Binder design against an aromatic, lipid-recognition-type surface

The site poses a problem of grease and edges. Its face is rich in tryptophan, tyrosine, leucine and proline, with only scattered charges, so a binder must cover a broad nonpolar surface while pairing its own strand with an exposed target backbone. The target is MD-2-related lipid-recognition protein-like protein, from Calanoida; proteins of this family commonly bind lipids. The binder is an 87-residue minibinder.

Target sequence: MKLQLSVLFSLLGLLGCMEAKLCFEECSDVGALQNVEIHGCYRRSTYPHKQNFRCRGRVGPPCTVVRGQTVYLDLKWTAGGFTNITQDVVWQSGFLDLPWAGMETDICKYTNNGSACSQPGIQGETNHLMFPIYISEYYPAGKYNLKWKIMEHPSLAELTCFLFTIKIV
Starting binder sequence: MSEEKEKKIAVVLPVKKELLDELIKRLKEKAKVNITILKDPETDDPYALLIKELPVKVDDELSEYEKRKELGKFVVKVLDEVIEESK

The two are predicted to dock like this:
């Protein structure tokens, strides 16, 4: 029985794709946003041994997340200092750009291992966000086009901005 | 500016169709909001609610961002109540 091949393919799909880079497009001129990853997402590929796909901005193989699970947005940037840090997560639906209701906005406890809650971010230094995203079982399955902004509060000065797509199953 | 105030405070909530009727009812009971069901243009299947706060000039101290944040918190609180009561 070659369950090992199909199980191995599923495990490789989960393990290999769960830490794969996200295809994204920057929407800010101010940030030096480096790798953007989602831990816990996966990609199905008709070529399972092809590991170095190419992104064309936000266009690339879909990154799939599963309802009922938590995935982690992992990103680093070096532009802009801040005293307080917040985010605005926007769902792009057709011609609409609307804030996603209930996405957590106060992100200091997820930034620089929580030190951002008590220490300012210094311009030119690397900042690291590891933000948990719970994928609600009450979300419809489908593709979601997202604009993710990280900002200083209360000025709302933009620190970085990027666009990407996920598929929720 | 005038463009800012002609645009109502709004958020979007992706939500399965099974919760729509109760959620809309509860939101309207608890707040002055307009609610639009967003539907897939190809299948006509509902996939989200667009929730707009009705324009009431009661608090000019909060920015548009803070108002959207508060509206989003309210919407999720109501959703959680609906989910809990459906168990």
């Amino acid at each position: 029985m070659k369950l090992q091949l199909s199980v191995l393919f599923s495990l490789l799909g989960l393990l290999g794709c769960m830490e794969a880079k996200l295809c994204f497009e920057e929407c800010s001129d101010v940030g030096a946003l480096q790798n953007v990853e989602i831990h816990g997402c996966y990609r199905r590929s008709t070529y399972p041994h092809k590991q170095n796909f190419r992104c064309r901005g936000r266009v690339g193989p879909p990154c799939t997340v599963v309802r009922g699970q938590t995935v982690y947005l992992d990103l680093k940037w070096t532009a802009g200092g801040f005293t307080n840090i917040t985010q605005d997560v926007v769902w792009q639906s057709g011609f609409l750009d609307l804030p996603w209701a209930g996405m957590e906005t106060d992100i200091c406890k997820y930034t620089n291992n929580g030190s951002a809650c008590s220490q300012p971010g210094i311009q030119g230094e690397t900042n690291h966000l590891m933000f948990p995203i719970y994928i609600s079982e009450y979300y419809p399955a489908g593709k979601y086009n997202l604009k993710w902004k990280i900002m200083e509060h209360p000025s709302l000065a933009e620190l970085t901005c990027f666009l990407f797509t996920i598929k929720i199953v | 500016m005038s463009e800012e105030k002609e645009k109502k405070i709004a958020v979007v909530l992706p939500v399965k169709k099974e919760l729509l009727d109760e959620l809309i009812k509860r939101l309207k009971e608890k707040a002055k909001v307009n609610i639009t069901i967003l539907k897939d243009p190809e299948t006509d299947d509902p996939y989200a609610l667009l929730i707009k706060e009705l324009p009431v000039k009661v608090d000019d101290e909060l920015s548009e961002y803070e108002k959207r944040k508060e509206l989003g918190k309210f919407v999720v609180k109501v959703l959680d109540e609906v989910i809990e009561e459906s168990k």

All structures and binding outcomes described here were computed; none was measured in a laboratory.

In the starting model, strand 1 of the binder (V11 to P14) lay against target residues W91, L98, A101 and Y144. The binder's strand 3 added Y47, A48 and L50, and its helix 2 reached target residues T86, D88, T105 and M151 through Y65, R68 and K69. Each candidate below was compared with the parent, the best design up to that point.

1. The first candidate carried two replacements in strand 1, V12P and P14D. In the parent, V12 sat against target W91 and L98 and paired backbone to backbone with P99 and A101, while P14 lay among W91, W100, Y139 and Y144. The candidate is expected to be a far weaker binder, so the parent stayed. Neither new residue could be placed reliably at the interface. A proline within a pairing strand or a charge among aromatic rings could each be to blame, and the pair cannot be separated.

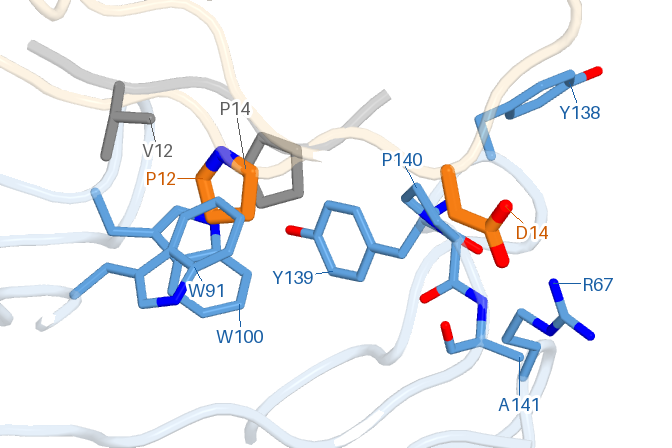
V12P and P14D laid onto the earlier design's pose, with old side chains gray, new ones orange and target residues, including W91, W100, Y139 and P140, blue. These views use one predicted model apiece and draw its polar contacts as dashes; the description keeps to bonds found in a majority of the models.

2. The next replacement was L49K, in strand 3. L49 made no lasting contact with the target, although its neighbors A48 and L50 did. The model expected a far weaker binder, and the parent was kept. K49 had no dependable position in the new model. Since the leucine was not touching the target, it may have helped hold the binder's own fold together, a role poorly suited to a charged lysine.

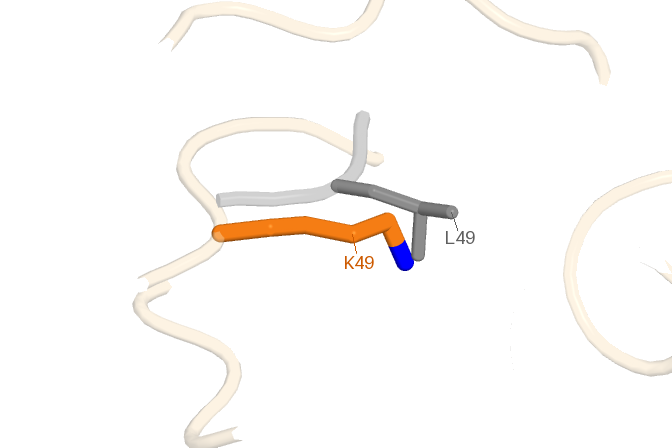
L49K in strand 3, with no target residue close enough to be drawn.

3. K16E and L19V were made together. K16, in the loop after strand 1, formed a side-chain hydrogen bond to the backbone of target E137, paired through its own backbone with Y138, and lay against Y138 despite having the same charge as nearby R67. L19, at helix 1, also rested on Y138. Together, these replacements are expected to give a far weaker binder, and the parent was unchanged. No trustworthy interface position emerged for either residue. Glutamate should have suited R67 better by charge, so that simple argument does not explain the result, and the shares of the two edits remain unknown.

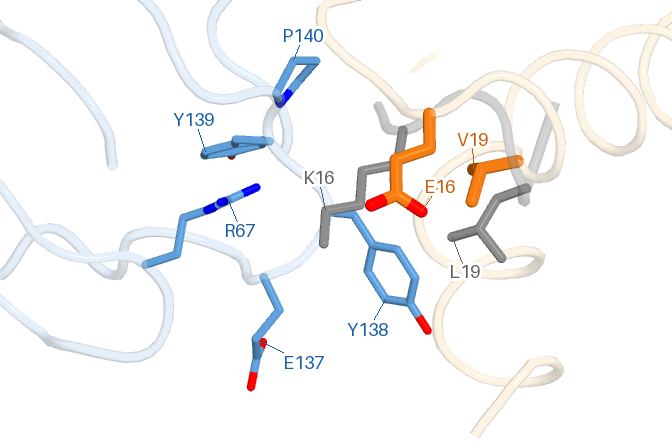
K16E and L19V beside target residues R67, E137, Y138, Y139 and P140.

4. L62A shortened a side chain in helix 2 that had no lasting contact with the target. This candidate is expected to be a stronger binder, and it became the new parent. A62 made no lasting target contact either, so the contacts do not explain the gain. An effect on the binder itself is possible but was not shown.

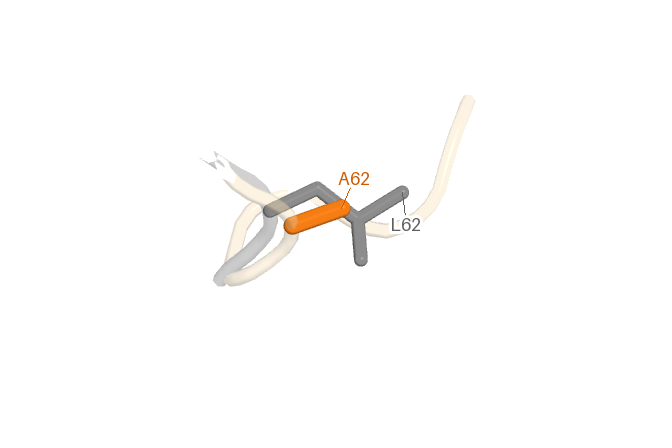
L62A in helix 2, with no target residue close enough to be drawn.

5. L13P returned to strand 1, where L13 touched target A101. A far weaker binder is expected from this single replacement, and the parent with A62 was retained. The model gave P13 no settled place against the target. Proline is generally a poor fit inside a pairing strand, which probably matters more here than the loss of one small contact.

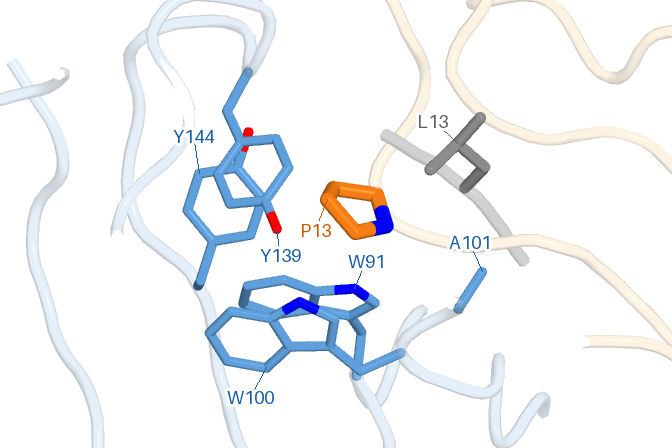
L13P in strand 1, near target residues W91, W100, A101, Y139 and Y144.

6. Three replacements came together: V12W in strand 1, K16I in the following loop and R68K in helix 2. V12 and K16 had the target contacts already described, while R68 formed a salt bridge with target D88 and lay against P99. The trio is expected to be a far weaker binder, so it was not carried forward. W12 kept the backbone pairing and reached W91, L98, W100 and Y144. I16 kept its backbone bond and its contact with Y138 but lost the side-chain bond to E137's backbone; K68 kept P99 but lost the salt bridge. Elsewhere, binder P14 lost W100 and A48 lost W91. The added bulk of tryptophan may have crowded its neighbors, but no single edit can be held responsible.

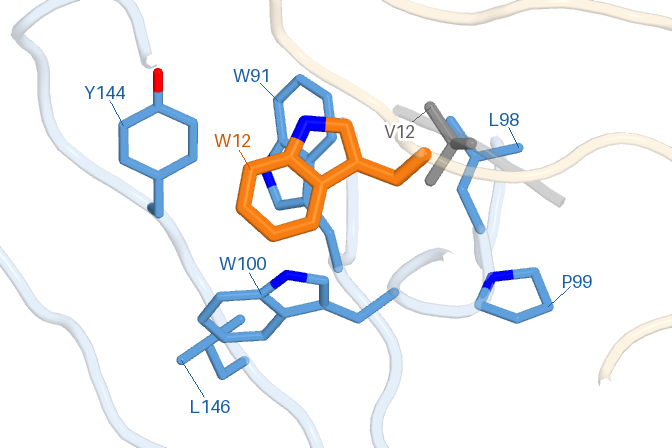
V12W in strand 1, near target residues W91, L98, P99, W100, Y144 and L146.

7. D44G, D45V and L79F were combined. The first two sit in a loop and the third in helix 2, and none of the original residues held a lasting contact with the target. The result is expected to be a stronger binder, and all three replacements were carried forward. G44 and V45 still made no lasting target contact, but F79 now lay against S136, Y138 and Y139, and binder V75 gained A101. An aromatic ring suits those target tyrosines, making F79 a plausible contributor, though the loop edits may also have helped.

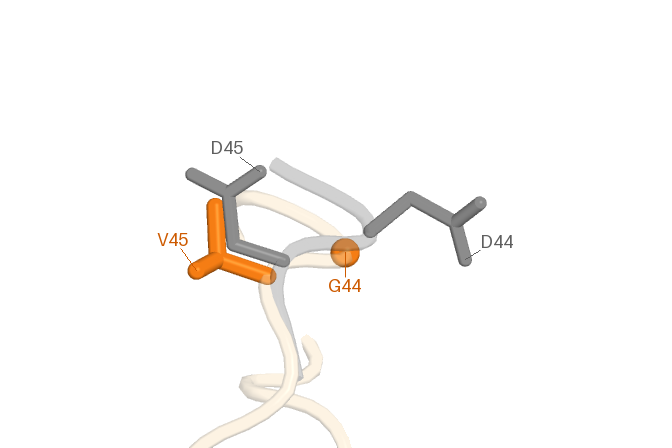
D44G and D45V in the binder loop, with no target residue close enough to be drawn.

8. F79H tested the same helix 2 position alone, replacing the phenylalanine that touched target S136, Y138 and Y139. With histidine there, the candidate is expected to be a far weaker binder, and F79 stayed in the parent. H79 could not be positioned with confidence. Histidine is also aromatic, but it is smaller and more polar, which may suit this tyrosine-lined patch less well.

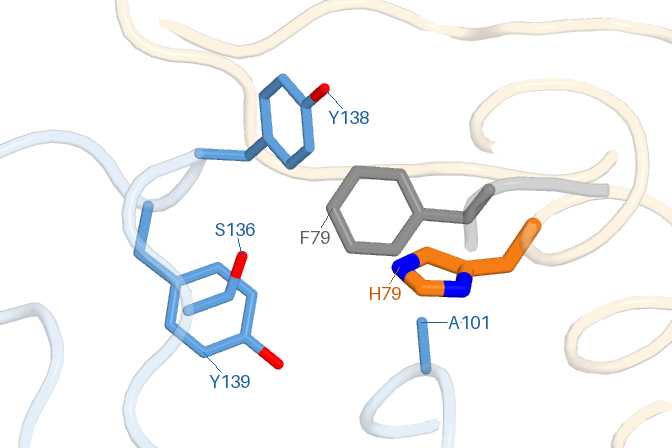
F79H in helix 2, near target residues A101, S136, Y138 and Y139.

9. V15N and V76A were introduced together. V15, in the loop after strand 1, made only slight contact with target Y138 and P140; V76, in helix 2, rested on A101 and G102. The pair is expected to bind far more weakly than the parent, which therefore remained in place. Neither replacement had a reliable modelled position. Both edits reduce nonpolar character or size, a likely disadvantage on this surface, but their separate effects were not tested.

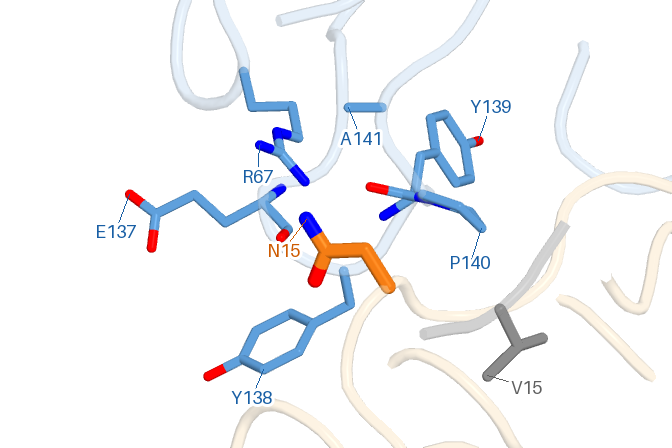
V15N laid onto the earlier design's pose, near target residues R67, E137, Y138, Y139, P140 and A141.

10. E66R reversed a charge in helix 2, where E66 formed a hydrogen bond with target H153. The candidate is expected to bind about as well as the parent, which was kept. R66 made no lasting contact with the target, so the bond to H153 was lost without a predicted penalty. That suggests the bond contributed little overall.

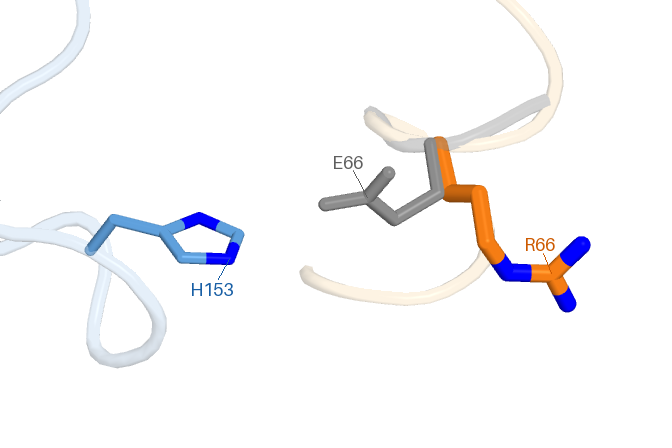
E66R in helix 2, near target residue H153.

11. E66D kept the charge at that position but shortened the side chain that reached target H153. Again, the candidate is expected to be roughly equal to the parent, and E66 remained. D66 preserved the hydrogen bond, while binder Y65 gained contact with H153. Taken with the arginine version, this suggests that the position tolerates changes in both charge and length.

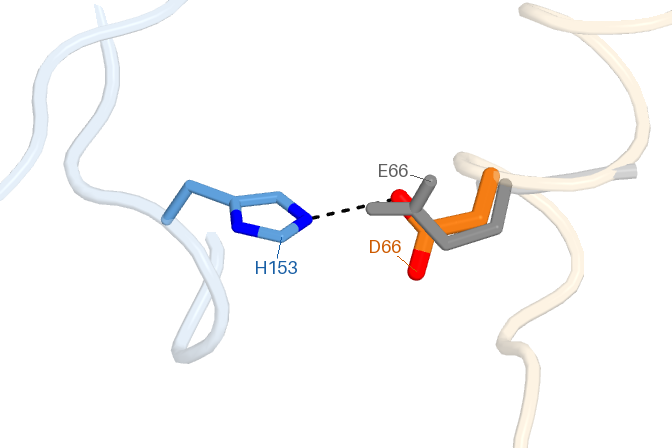
E66D in helix 2, near target residue H153.

12. D59K changed a loop residue from acidic to basic. D59 had no lasting target contact. This replacement is expected to make a stronger binder, and K59 entered the parent. The lysine did not hold onto the target either; the recorded gain was elsewhere, where binder L38 in strand 2 came to rest on target L96. That extra nonpolar contact fits the improvement, but how K59 might have produced it is unclear.

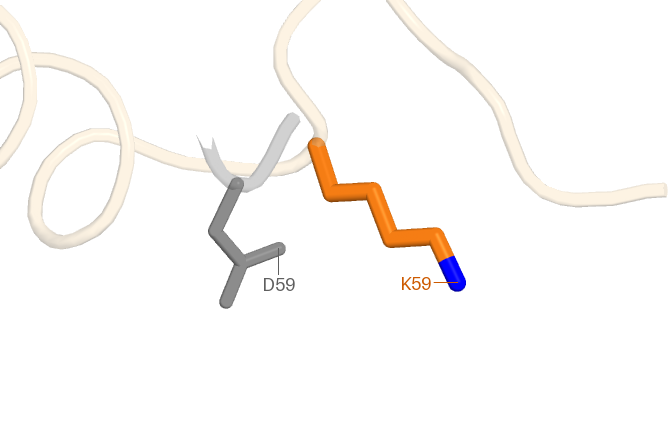
D59K in its loop, with the old binder laid onto the new pose and no target residue close enough to be drawn.

13. S63E placed an acidic side chain in helix 2, at a serine with no lasting target contact. Little change in binding is expected, and the parent kept S63. E63 also stayed clear of the target, which agrees with the nearly neutral prediction.

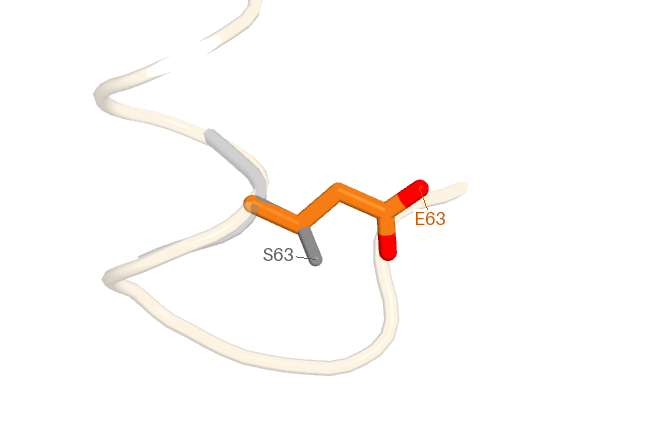
S63E in helix 2, with no target residue close enough to be drawn.

14. L50I and P55K were made together. L50, in strand 3, lay against target L98; P55, in a loop, had no lasting target contact. The pair is expected to be a stronger binder, and both replacements joined the parent. I50 touched L96 as well as L98, while K55 still lacked a target contact and binder Y65 lost its contact with D88. A better nonpolar fit at I50 may have contributed, but P55K cannot be excluded.

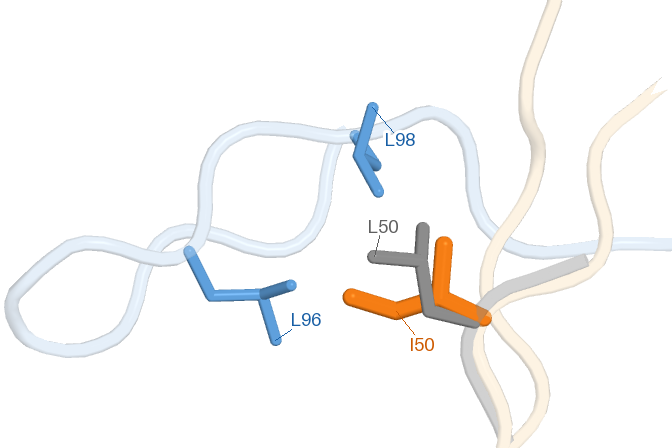
L50I in strand 3, near target residues L96 and L98.

15. V12H changed only the strand 1 valine, which by now touched target W91, L96 and L98 and still paired through its backbone with P99 and A101. The candidate is expected to be a far weaker binder, and V12 was retained. H12 had no dependable place in the model. Histidine's polarity probably suits this nonpolar pocket poorly.

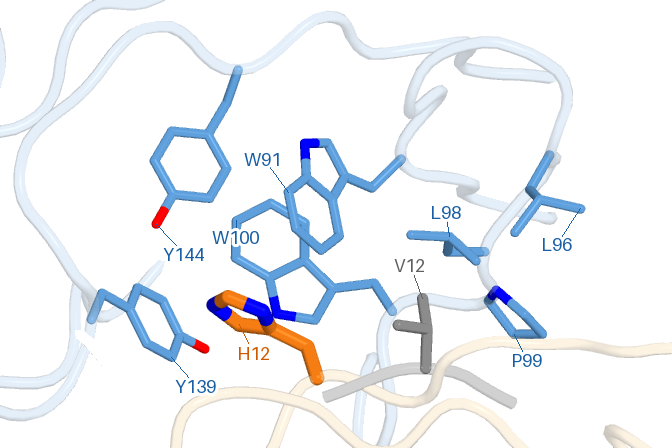
V12H in strand 1, near target residues W91, L96, L98, P99, W100, Y139 and Y144.

The best design overall is therefore the parent left by the fourteenth candidate, carrying D44G, D45V, L50I, P55K, D59K, L62A and L79F. It is expected to be a far stronger binder than the starting design, with a confidently modelled interface.

Final binder sequence: MSEEKEKKIAVVLPVKKELLDELIKRLKEKAKVNITILKDPETGVPYALIIKELKVKVKDEASEYEKRKELGKFVVKVFDEVIEESK

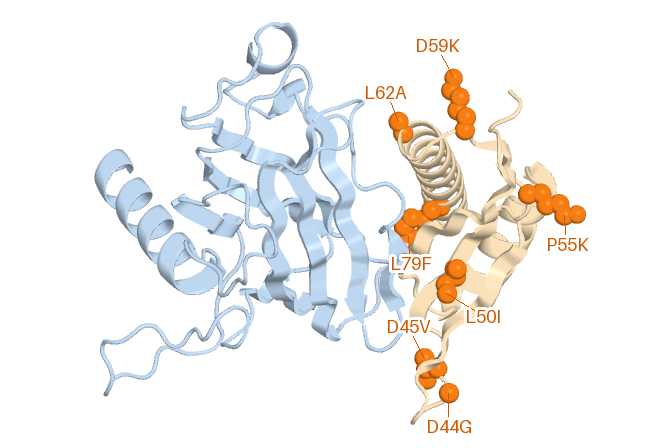
The whole final complex, with the target pale blue, the binder pale orange and the side chains that differ from the start shown as orange spheres.

What this target wants, according to the predictions, is a nonpolar binder strand with its backbone pairing intact. At position 12, valine is favored against target W91, L96 and L98: histidine alone was predicted to be far worse, and proline and tryptophan also fared badly, though alongside other edits. Proline is best avoided at position 13. P14 covers target W91, W100, Y139 and Y144, but the case against aspartate there is shared with V12P.

Around target Y138 and Y139, the predictions favor phenylalanine at position 79, and clearly over histidine. K16 and L19 also serve this region and are safest left alone, although their edits were never tested singly. On strand 3, isoleucine at position 50 is a reasonable choice against L96 and L98, with its credit shared with P55K; L49 should stay nonpolar even though it does not touch the target.

Helix 2 is more mixed. Y65 offers both an aromatic ring and hydrogen bonding near target T86 and Q87, while V75 and V76 give small nonpolar contacts at A101. Position 66 is forgiving, so its bond to H153 need not be protected at all costs. Finally, the gains from L62A and D59K show that residues away from the interface can matter in the predictions, even where the contacts do not say why.